An antibody Fv against sulfiredoxin

The starting design is an antibody Fv that rests both variable domains on a surface of helices and loops in sulfiredoxin. All structures here are computed, so every effect on binding is a prediction rather than a measurement. Residues are numbered sequentially along each chain.

Target: MLRTHTLPIDEVYVPVKRAKTLEAGKVEALANDILENGQTTPIRVRQGKGRYVLIEGYHRLEALRALGEETVTGFVVQARQH

Starting design: VH: QVQLQQSGPELVRPGASVKMSCKASGYILYLLYFHWVKQRPGQALEWIGMITIIFGIETLNQKFRGKATLNVDKSSNTAYMQLSSLTSEDSAVYYCARSDQYVAYWGQGTTLTVSS VL: DIQMTQSPASLSASVGETVTITCRASENVGFRLTWYQQKQGKSPQLLVYNADELEEGVPSRFSGSGSGTQFSLKINSLQPEDFGGYFCQHLSNKSSTFGGGTKLEVK

The two are predicted to dock like this:
Amino acid sequence: MLRTHTLPIDEVYVPVKRAKTLEAGKVEALANDILENGQTTPIRVRQGKGRYVLIEGYHRLEALRALGEETVTGFVVQARQH
Amino acid sequence: QVQLQQSGPELVRPGASVKMSCKASGYILYLLYFHWVKQRPGQALEWIGMITIIFGIETLNQKFRGKATLNVDKSSNTAYMQLSSLTSEDSAVYYCARSDQYVAYWGQGTTLTVSS
Amino acid sequence: DIQMTQSPASLSASVGETVTITCRASENVGFRLTWYQQKQGKSPQLLVYNADELEEGVPSRFSGSGSGTQFSLKINSLQPEDFGGYFCQHLSNKSSTFGGGTKLEVK
């Protein structure tokens, strides 16, 4: 069973190829939803060497960043995902 | 390619204000931020602040509060910076940059000269 | 407030030499360190981001390394076009800080 963690946004690493997949309209829609309802879906990260590595939730991560938040709620999962 | 075109050089008197622009074009939809940076001749780069294109949220270096004001026009992908109460210390090249949290693409710079 | 200390401030080298430029952060910045090249009278050009990731189109003779508080940019086998200025940058969610710069001059 996964527990949620409060993660510093600046400690979450996003691979460069994924960075270019960001859609500003989707970020805006998620940011508005977060303002009304809070973060309802945690991101998923794995523990890397000295950083968290994003697995899922890139638009949610960037929506929180765009709102000026310093932290994000996430699951820290094992390196081998299935 | 990402390209940023900044407004032309400015020559102004002390005490005046100036407004500069920076238009971004190309594959920019994933780049949610504009930054402004000051560079005096022979000096290091100095971060002025940033603004998000989505909500227009400004974050300024405390040193530039009261000096700089940032705005963005989302529909034209253009950022603006106004500098007020100009002194000779404000004479510099001002760069804009369009970025995500990892990479930035820089404009050509706008030269500001404040002289009596 | 994070301070970035870049060294050396100036460096003389010959074509074909290998050089290393360093940046030290006053506190742990993780992987969030970017290197730029700036030719005189020109805007900065991205070389390396996330400490060790090379920007597309940048020659492989450039490499970055480090994490936490200590970072390096290495240029193997200098070419004539590599002479000029170099800066590091730390960017966080709330601020950005630049190193003082390094002028790389031909010997």
């Amino acid at each position: 069973m996964l527990r949620t963690h409060t993660l510093p946004i600046d400690e979450v690493y996003v691979p460069v190829k994924r960075a270019k997949t960001l859609e500003a309209g989707k970020v805006e829609a998620l940011a508005n939803d977060i303002l009304e309802n809070g973060q309802t879906t945690p991101i998923r990260v794995r523990q890397g060497k000295g950083r968290y590595v994003l697995i899922e939730g890139y638009h949610r991560l960037e929506a929180l960043r765009a709102l000026g938040e310093e932290t994000v709620t996430g699951f820290v999962v094992q390196a081998r995902q299935h | 390619q990402v390209q940023l075109q900044q407004s032309g050089p400015e020559l102004v008197r002390p005490g005046a204000s100036v407004k500069m622009s920076c238009k971004a074009s190309g594959y920019i939809l994933y780049l949610l931020y504009f930054h402004w940076v000051k560079q005096r001749p022979g000096q290091a780069l100095e971060w002025i602040g940033m603004i998000t294109i989505i909500f227009g949220i400004e974050t300024l270096n405390q040193k530039f509060r009261g000096k700089a004001t940032l705005n963005v026009d989302k529909s034209s992908n253009t950022a603006y910076m106004q500098l007020s109460s100009l002194t000779s210390e404000d004479s510099a090249v001002y760069y804009c940059a369009r970025s995500d949290q990892y990479v930035a693409y820089w404009g050509q710079g706008t030269t500001l000269t404040v002289s009596s | 407030d994070i301070q970035m200390t870049q060294s050396p401030a100036s460096l003389s080298a010959s074509v074909g030499e290998t050089v290393t430029i360093t940046c030290r952060a006053s506190e742990n910045v993780g992987f969030r360190l970017t290197w730029y090249q700036q030719k005189q009278g020109k805007s900065p050009q991205l070389l390396v981001y996330n400490a060790d990731e090379l920007e597309e189109g940048v020659p492989s003779r450039f490499s970055g390394s480090g994490s936490g508080t200590q970072f390096s940019l290495k240029i193997n086998s200098l070419q004539p076009e590599d002479f000029g200025g170099y800066f590091c940058q730390h960017l966080s969610n709330k601020s950005s800080t630049f190193g003082g710069g390094t002028k790389l001059e031909v010997k």

Heavy-chain Tyr27 and Tyr30 meet target Lys20, while heavy-chain Leu32, Ile54 and Phe55 cover a largely nonpolar patch that includes target Leu22, Val27 and Leu67. Heavy-chain Lys74 forms a salt bridge with target Glu28. The light chain gathers around target Asp10 and Tyr13 and reaches the target loop at Gly68 to Glu70.

The first design makes the heavy-chain change Ile57→Arg, where isoleucine only grazes target Ala66 and Leu67. It scores above the start, and the change is carried forward. Arginine brushes the same residues and target Gly68, and heavy-chain Phe55 settles against target Ala66. These light contacts explain little, though a longer side chain with a polar tip may suit the end of this target helix.

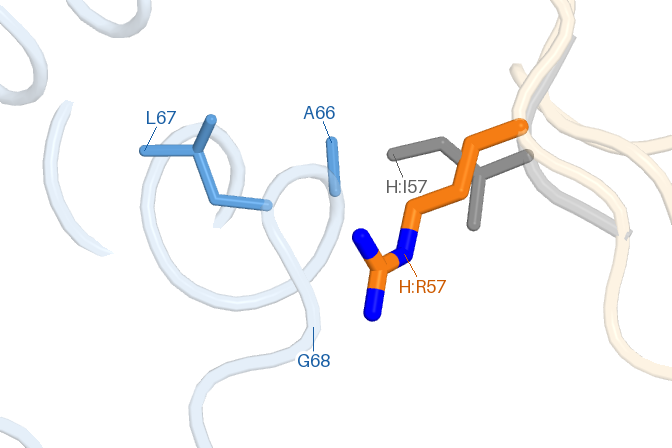
Heavy-chain Ile57→Arg, with the old side chain in gray, the new one in orange, and target Ala66, Leu67 and Gly68 in blue. In every panel, a dashed line is a polar contact in that particular model; the text counts only contacts that most of the models share.

Heavy-chain Tyr30→Asn removes a ring that lies against target Lys20 and Leu22. The design ranks about level with the best design so far and is not kept. Asparagine retains only the Leu22 contact, and heavy-chain Tyr27 also lets go of target Lys20, suggesting that this edge contributes little.

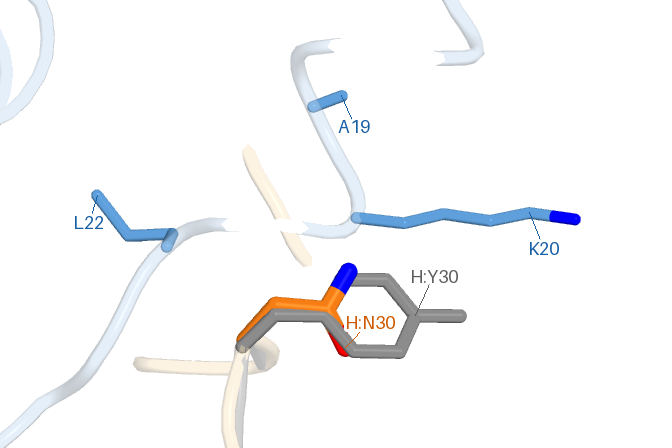
Heavy-chain Tyr30→Asn beside target Ala19, Lys20 and Leu22.

Light-chain Gly30→Leu adds a side chain where there is no lasting target contact. The calculation is essentially indifferent, and glycine stays. Leucine reaches target Glu11 as light-chain Phe31 loses it, so one contact may simply replace another.

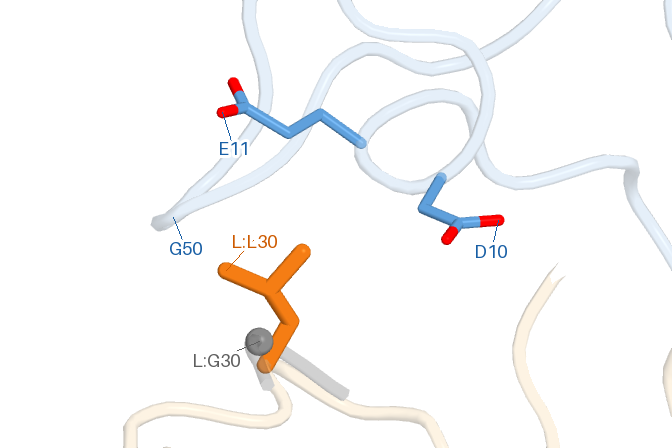
Light-chain Gly30→Leu near target Asp10, Glu11 and Gly50.

Heavy-chain Gln101→Lys replaces an amide that hydrogen-bonds to target Glu62 and leans on target Arg65. This design scores far below the best design so far and is discarded. Lysine finds no stable partner, and light-chain Phe31 loses contact with target Glu11 and Tyr13. A neutral amide probably fits beside these opposite charges, whereas lysine may be repelled by the arginine.

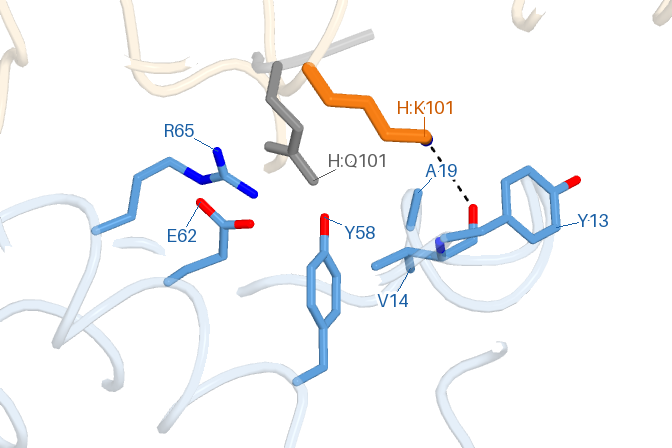
Heavy-chain Gln101→Lys with target Tyr58, Glu62 and Arg65.

The next design pairs heavy-chain Tyr33→Asp with light-chain Glu53→Met. The tyrosine lightly touches target Arg65 and Ala66, and the glutamate rests against target Tyr13 and hydrogen-bonds to it. The pair is strongly disfavored by the calculation and is dropped. The Fv can no longer be placed reliably on the target, so there are no new contacts to interpret, and either change could be responsible.

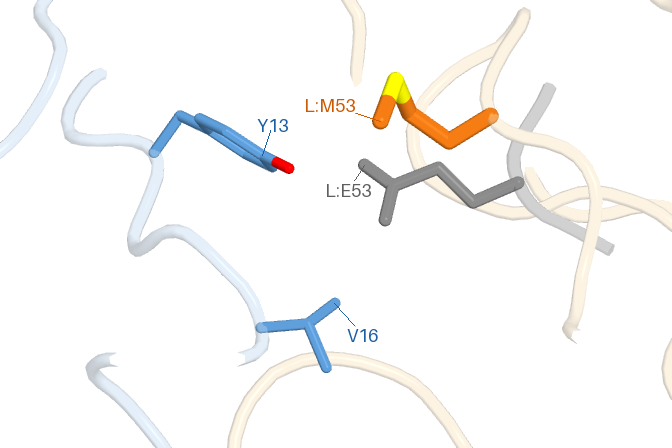
Light-chain Glu53→Met with target Tyr13 and Val16.

Heavy-chain Tyr33→Pro and Phe55→Ile replace the ring near target Arg65 and Ala66 and the ring covering target Ala31, Ala66 and Leu67. The design ranks lower, and both rings stay. The Fv shifts, with isoleucine against target Leu35 and Leu67, proline making no lasting contact, and heavy-chain Tyr27 and Tyr30 leaving target Lys20. Proline may distort its loop, but its effect is not isolated.

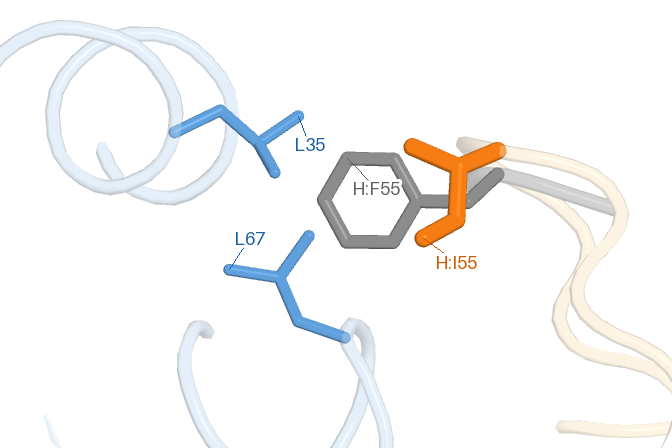
Heavy-chain Phe55→Ile near target Leu35 and Leu67, with the old binder superimposed on the new pose.

Heavy-chain Leu32→Phe enlarges a side chain seated among target Leu22, Ala24 and Val27. It ranks far lower than the best design so far, so leucine is retained. Phenylalanine touches the same residues, and the contacts alone do not explain the loss. A plausible inference is that this nonpolar site accommodates a branched side chain more readily than a broad, rigid ring.

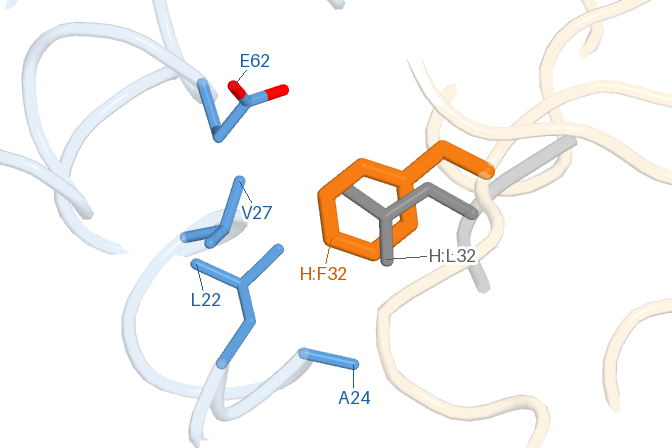
Heavy-chain Leu32→Phe among target Leu22, Ala24, Val27 and Glu62.

Another design combines heavy-chain Ile54→Tyr and Asp100→Ser. The isoleucine contacts target Ala24, Val27, Glu28 and Ala66, while the aspartate just reaches target Ala19. It scores about the same, and neither change is adopted. Tyrosine keeps target Ala24 and Glu28, and serine skims target Glu62. Elsewhere, a new backbone hydrogen bond between heavy-chain Leu29 and target Ala24 may help offset the lost packing.

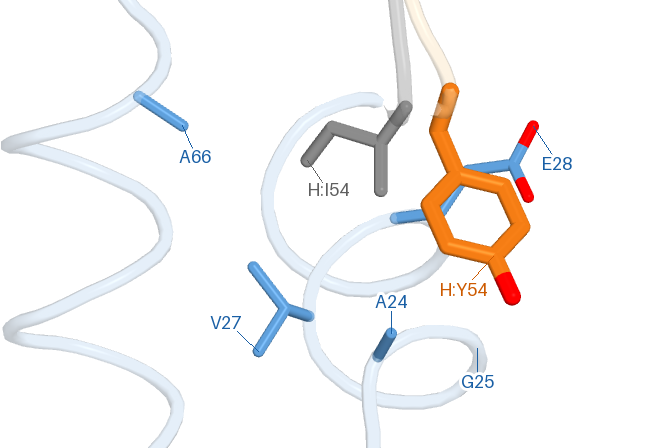
Heavy-chain Ile54→Tyr beside target Ala24, Val27, Glu28 and Ala66.

Heavy-chain Arg57→Leu comes with light-chain Phe31→His. The arginine brushes target Ala66 to Gly68, and the phenylalanine lies against target Glu11, Tyr13 and Arg51. The calculation disfavors the pair, which is set aside. Leucine makes much the same faint contacts as arginine, but histidine keeps only target Arg51. The smaller, more polar ring may cover this surface less well, although giving up the arginine could also account for the decline.

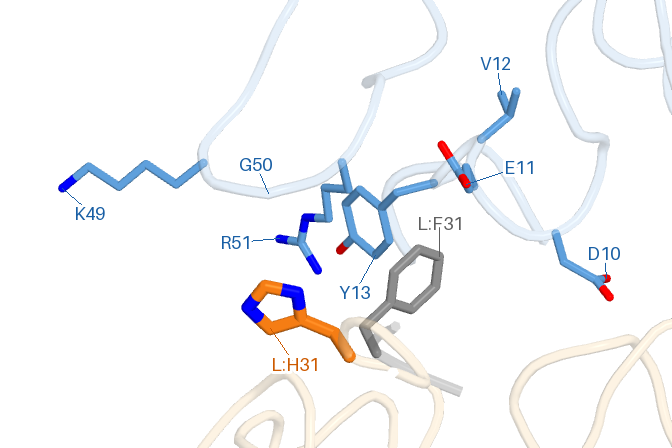
Light-chain Phe31→His with target Glu11, Tyr13 and Arg51.

Heavy-chain Asp100→Asn is joined by light-chain Asn93→Ser. The old aspartate grazes target Ala19, and the old asparagine hydrogen-bonds to the backbone of target Glu69. This design scores far above the best design so far, and both changes are carried forward. Light-chain Ser93 hydrogen-bonds to target Asp10 through both backbone and side chain, while heavy-chain Asn100 lightly touches target Ala19, Leu22 and Tyr58. The short hydroxyl side chain probably suits the target aspartate. Removing a negative charge near target Glu62 might also help, though the earlier design with serine at heavy-chain position 100 does so without a net gain. Neither change can be credited alone.

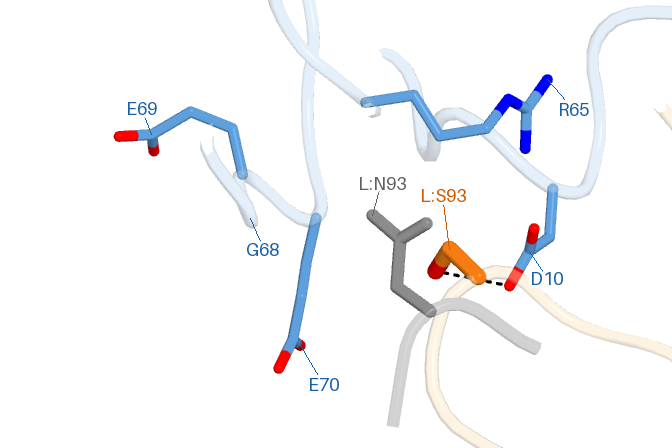
Light-chain Asn93→Ser near target Asp10, Arg65 and Glu69.

Heavy-chain Phe55→Thr shrinks a residue that now lies on target Ala31, Asn32 and Leu67. The ranking hardly moves, and phenylalanine remains. Threonine instead sits against target Ala66 and hydrogen-bonds to its backbone, which may compensate for the missing ring.

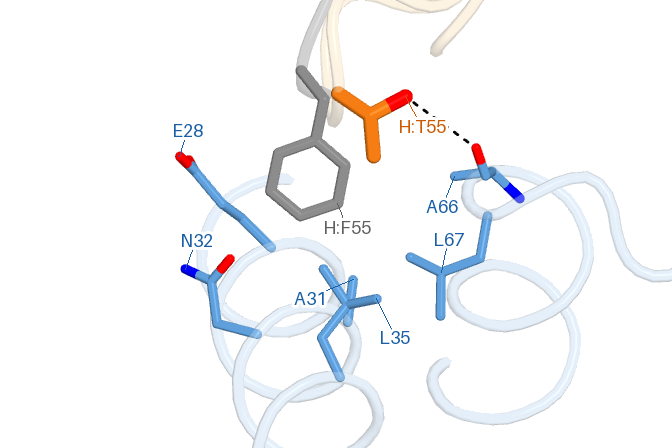
Heavy-chain Phe55→Thr with target Ala31, Asn32, Ala66 and Leu67.

Heavy-chain Leu29→Asp and light-chain Ser92→Leu alter residues in only glancing contact, the former with target Leu22 to Ala24 and the latter with target Asp10. The design ranks higher and becomes the best design so far. Aspartate fits against target Glu23 and Ala24 and hydrogen-bonds to the Ala24 backbone. Leucine covers target Asp10, although light-chain Arg32 loses its salt bridge to that residue. Carboxylates are good partners for backbone NH groups at the start of a helix, so the gain may come from that bond, the added packing, or both.

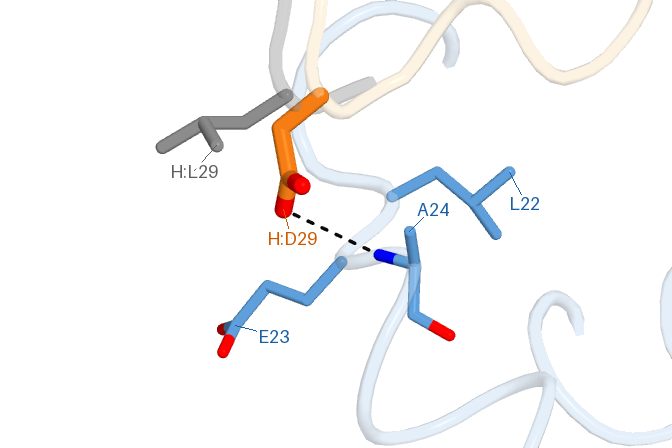
Heavy-chain Leu29→Asp beside target Leu22, Glu23 and Ala24.

Heavy-chain Ile54→Val and Phe55→Leu trim neighboring side chains, the first on target Val27, Glu28 and Ala66, the second on target Ala31, Asn32, Leu35 and Leu67. The design scores on a par with the best design so far and is not kept. Valine preserves the isoleucine's contacts, while leucine holds only target Leu67. This part of the patch appears to tolerate smaller residues.

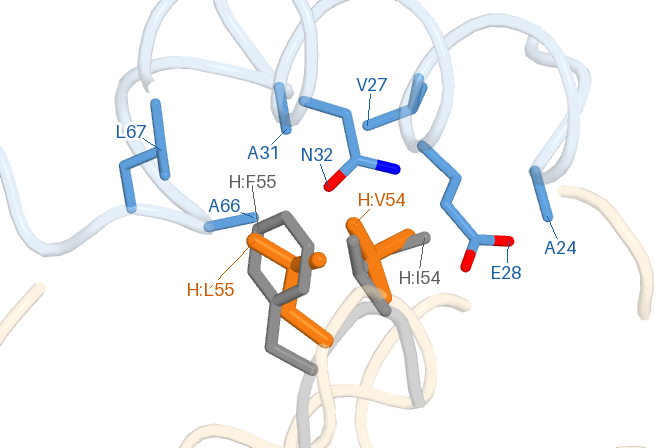
Heavy-chain Ile54→Val and Phe55→Leu with target Val27, Glu28, Ala31, Ala66 and Leu67.

Heavy-chain Leu32→Phe is next combined with heavy-chain Phe55→Gln. The leucine sits among target Leu22, Ala24 and Val27, and the old phenylalanine spans target Ala31, Asn32, Leu35 and Leu67. The combination is heavily disfavored and is dropped. The new ring touches target Val27 and Ala66 instead, glutamine keeps target Leu35 and Leu67, and heavy-chain Asp29 loses its hydrogen bond to target Ala24. Since Leu32→Phe is very costly by itself, it is the likelier cause.

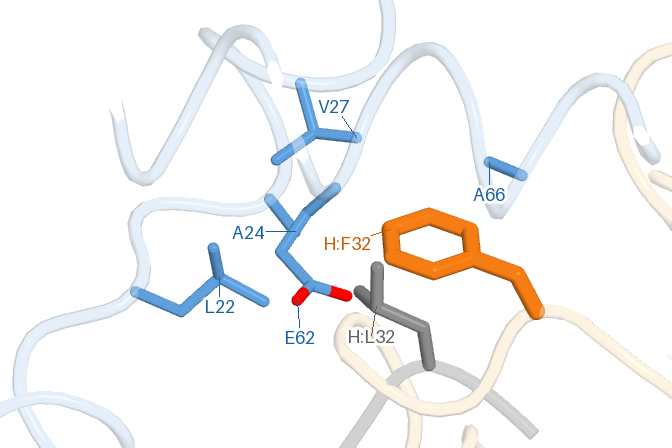
Heavy-chain Leu32→Phe with target Leu22, Ala24, Val27 and Ala66.

Heavy-chain Arg57→Tyr replaces a residue that by now hydrogen-bonds to the backbone of target Arg65 and Ala66 and lies along target Leu67 and Gly68. The two designs rank about equally, and arginine stays. Tyrosine keeps only the Leu67 contact, so neither the charge nor those hydrogen bonds seem essential. Arginine and tyrosine are both large with polar ends, but the contacts leave the tie unexplained.

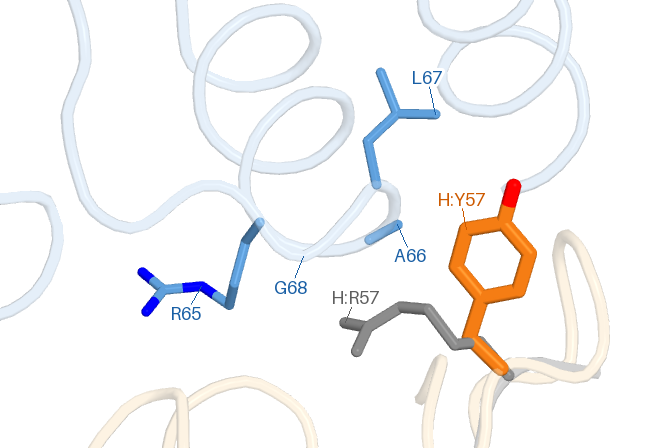
Heavy-chain Arg57→Tyr beside target Arg65, Ala66, Leu67 and Gly68.

The best design overall carries heavy-chain Leu29→Asp, Ile57→Arg and Asp100→Asn with light-chain Ser92→Leu and Asn93→Ser. It ranks far higher than the start, and its interface is predicted with confidence.

Final design: VH: QVQLQQSGPELVRPGASVKMSCKASGYIDYLLYFHWVKQRPGQALEWIGMITIIFGRETLNQKFRGKATLNVDKSSNTAYMQLSSLTSEDSAVYYCARSNQYVAYWGQGTTLTVSS VL: DIQMTQSPASLSASVGETVTITCRASENVGFRLTWYQQKQGKSPQLLVYNADELEEGVPSRFSGSGSGTQFSLKINSLQPEDFGGYFCQHLLSKSSTFGGGTKLEVK

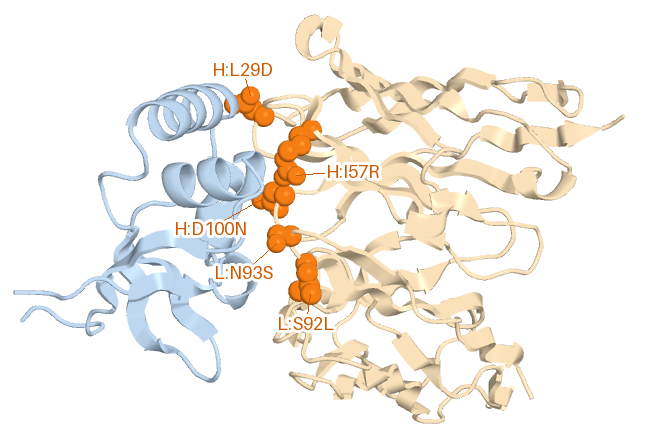
The whole final complex, with the target in pale blue, the binder in pale orange, and side chains that differ from the start as orange spheres.

Against this face of sulfiredoxin, the predictions most clearly favor leucine at heavy-chain position 32, among target Leu22, Ala24 and Val27, and a neutral hydrogen-bonding glutamine at heavy-chain position 101, beside target Glu62 and Arg65. At heavy-chain position 57 they prefer arginine to isoleucine, with tyrosine doing about as well. Two further preferences are known only as pairs: heavy-chain Asn100 with light-chain Ser93, and heavy-chain Asp29 with light-chain Leu92. Together these supply hydrogen bonding and packing at target Asp10 and a partner for the backbone of target Ala24.

Heavy-chain positions 30, 54 and 55 and light-chain position 30 appear more tolerant. The changes to avoid are an aromatic ring at heavy-chain position 32 and a positive charge at heavy-chain position 101. Heavy-chain Tyr33, near target Arg65, and light-chain Phe31 and Glu53, around target Tyr13, are also worth preserving, although that evidence comes only from paired changes.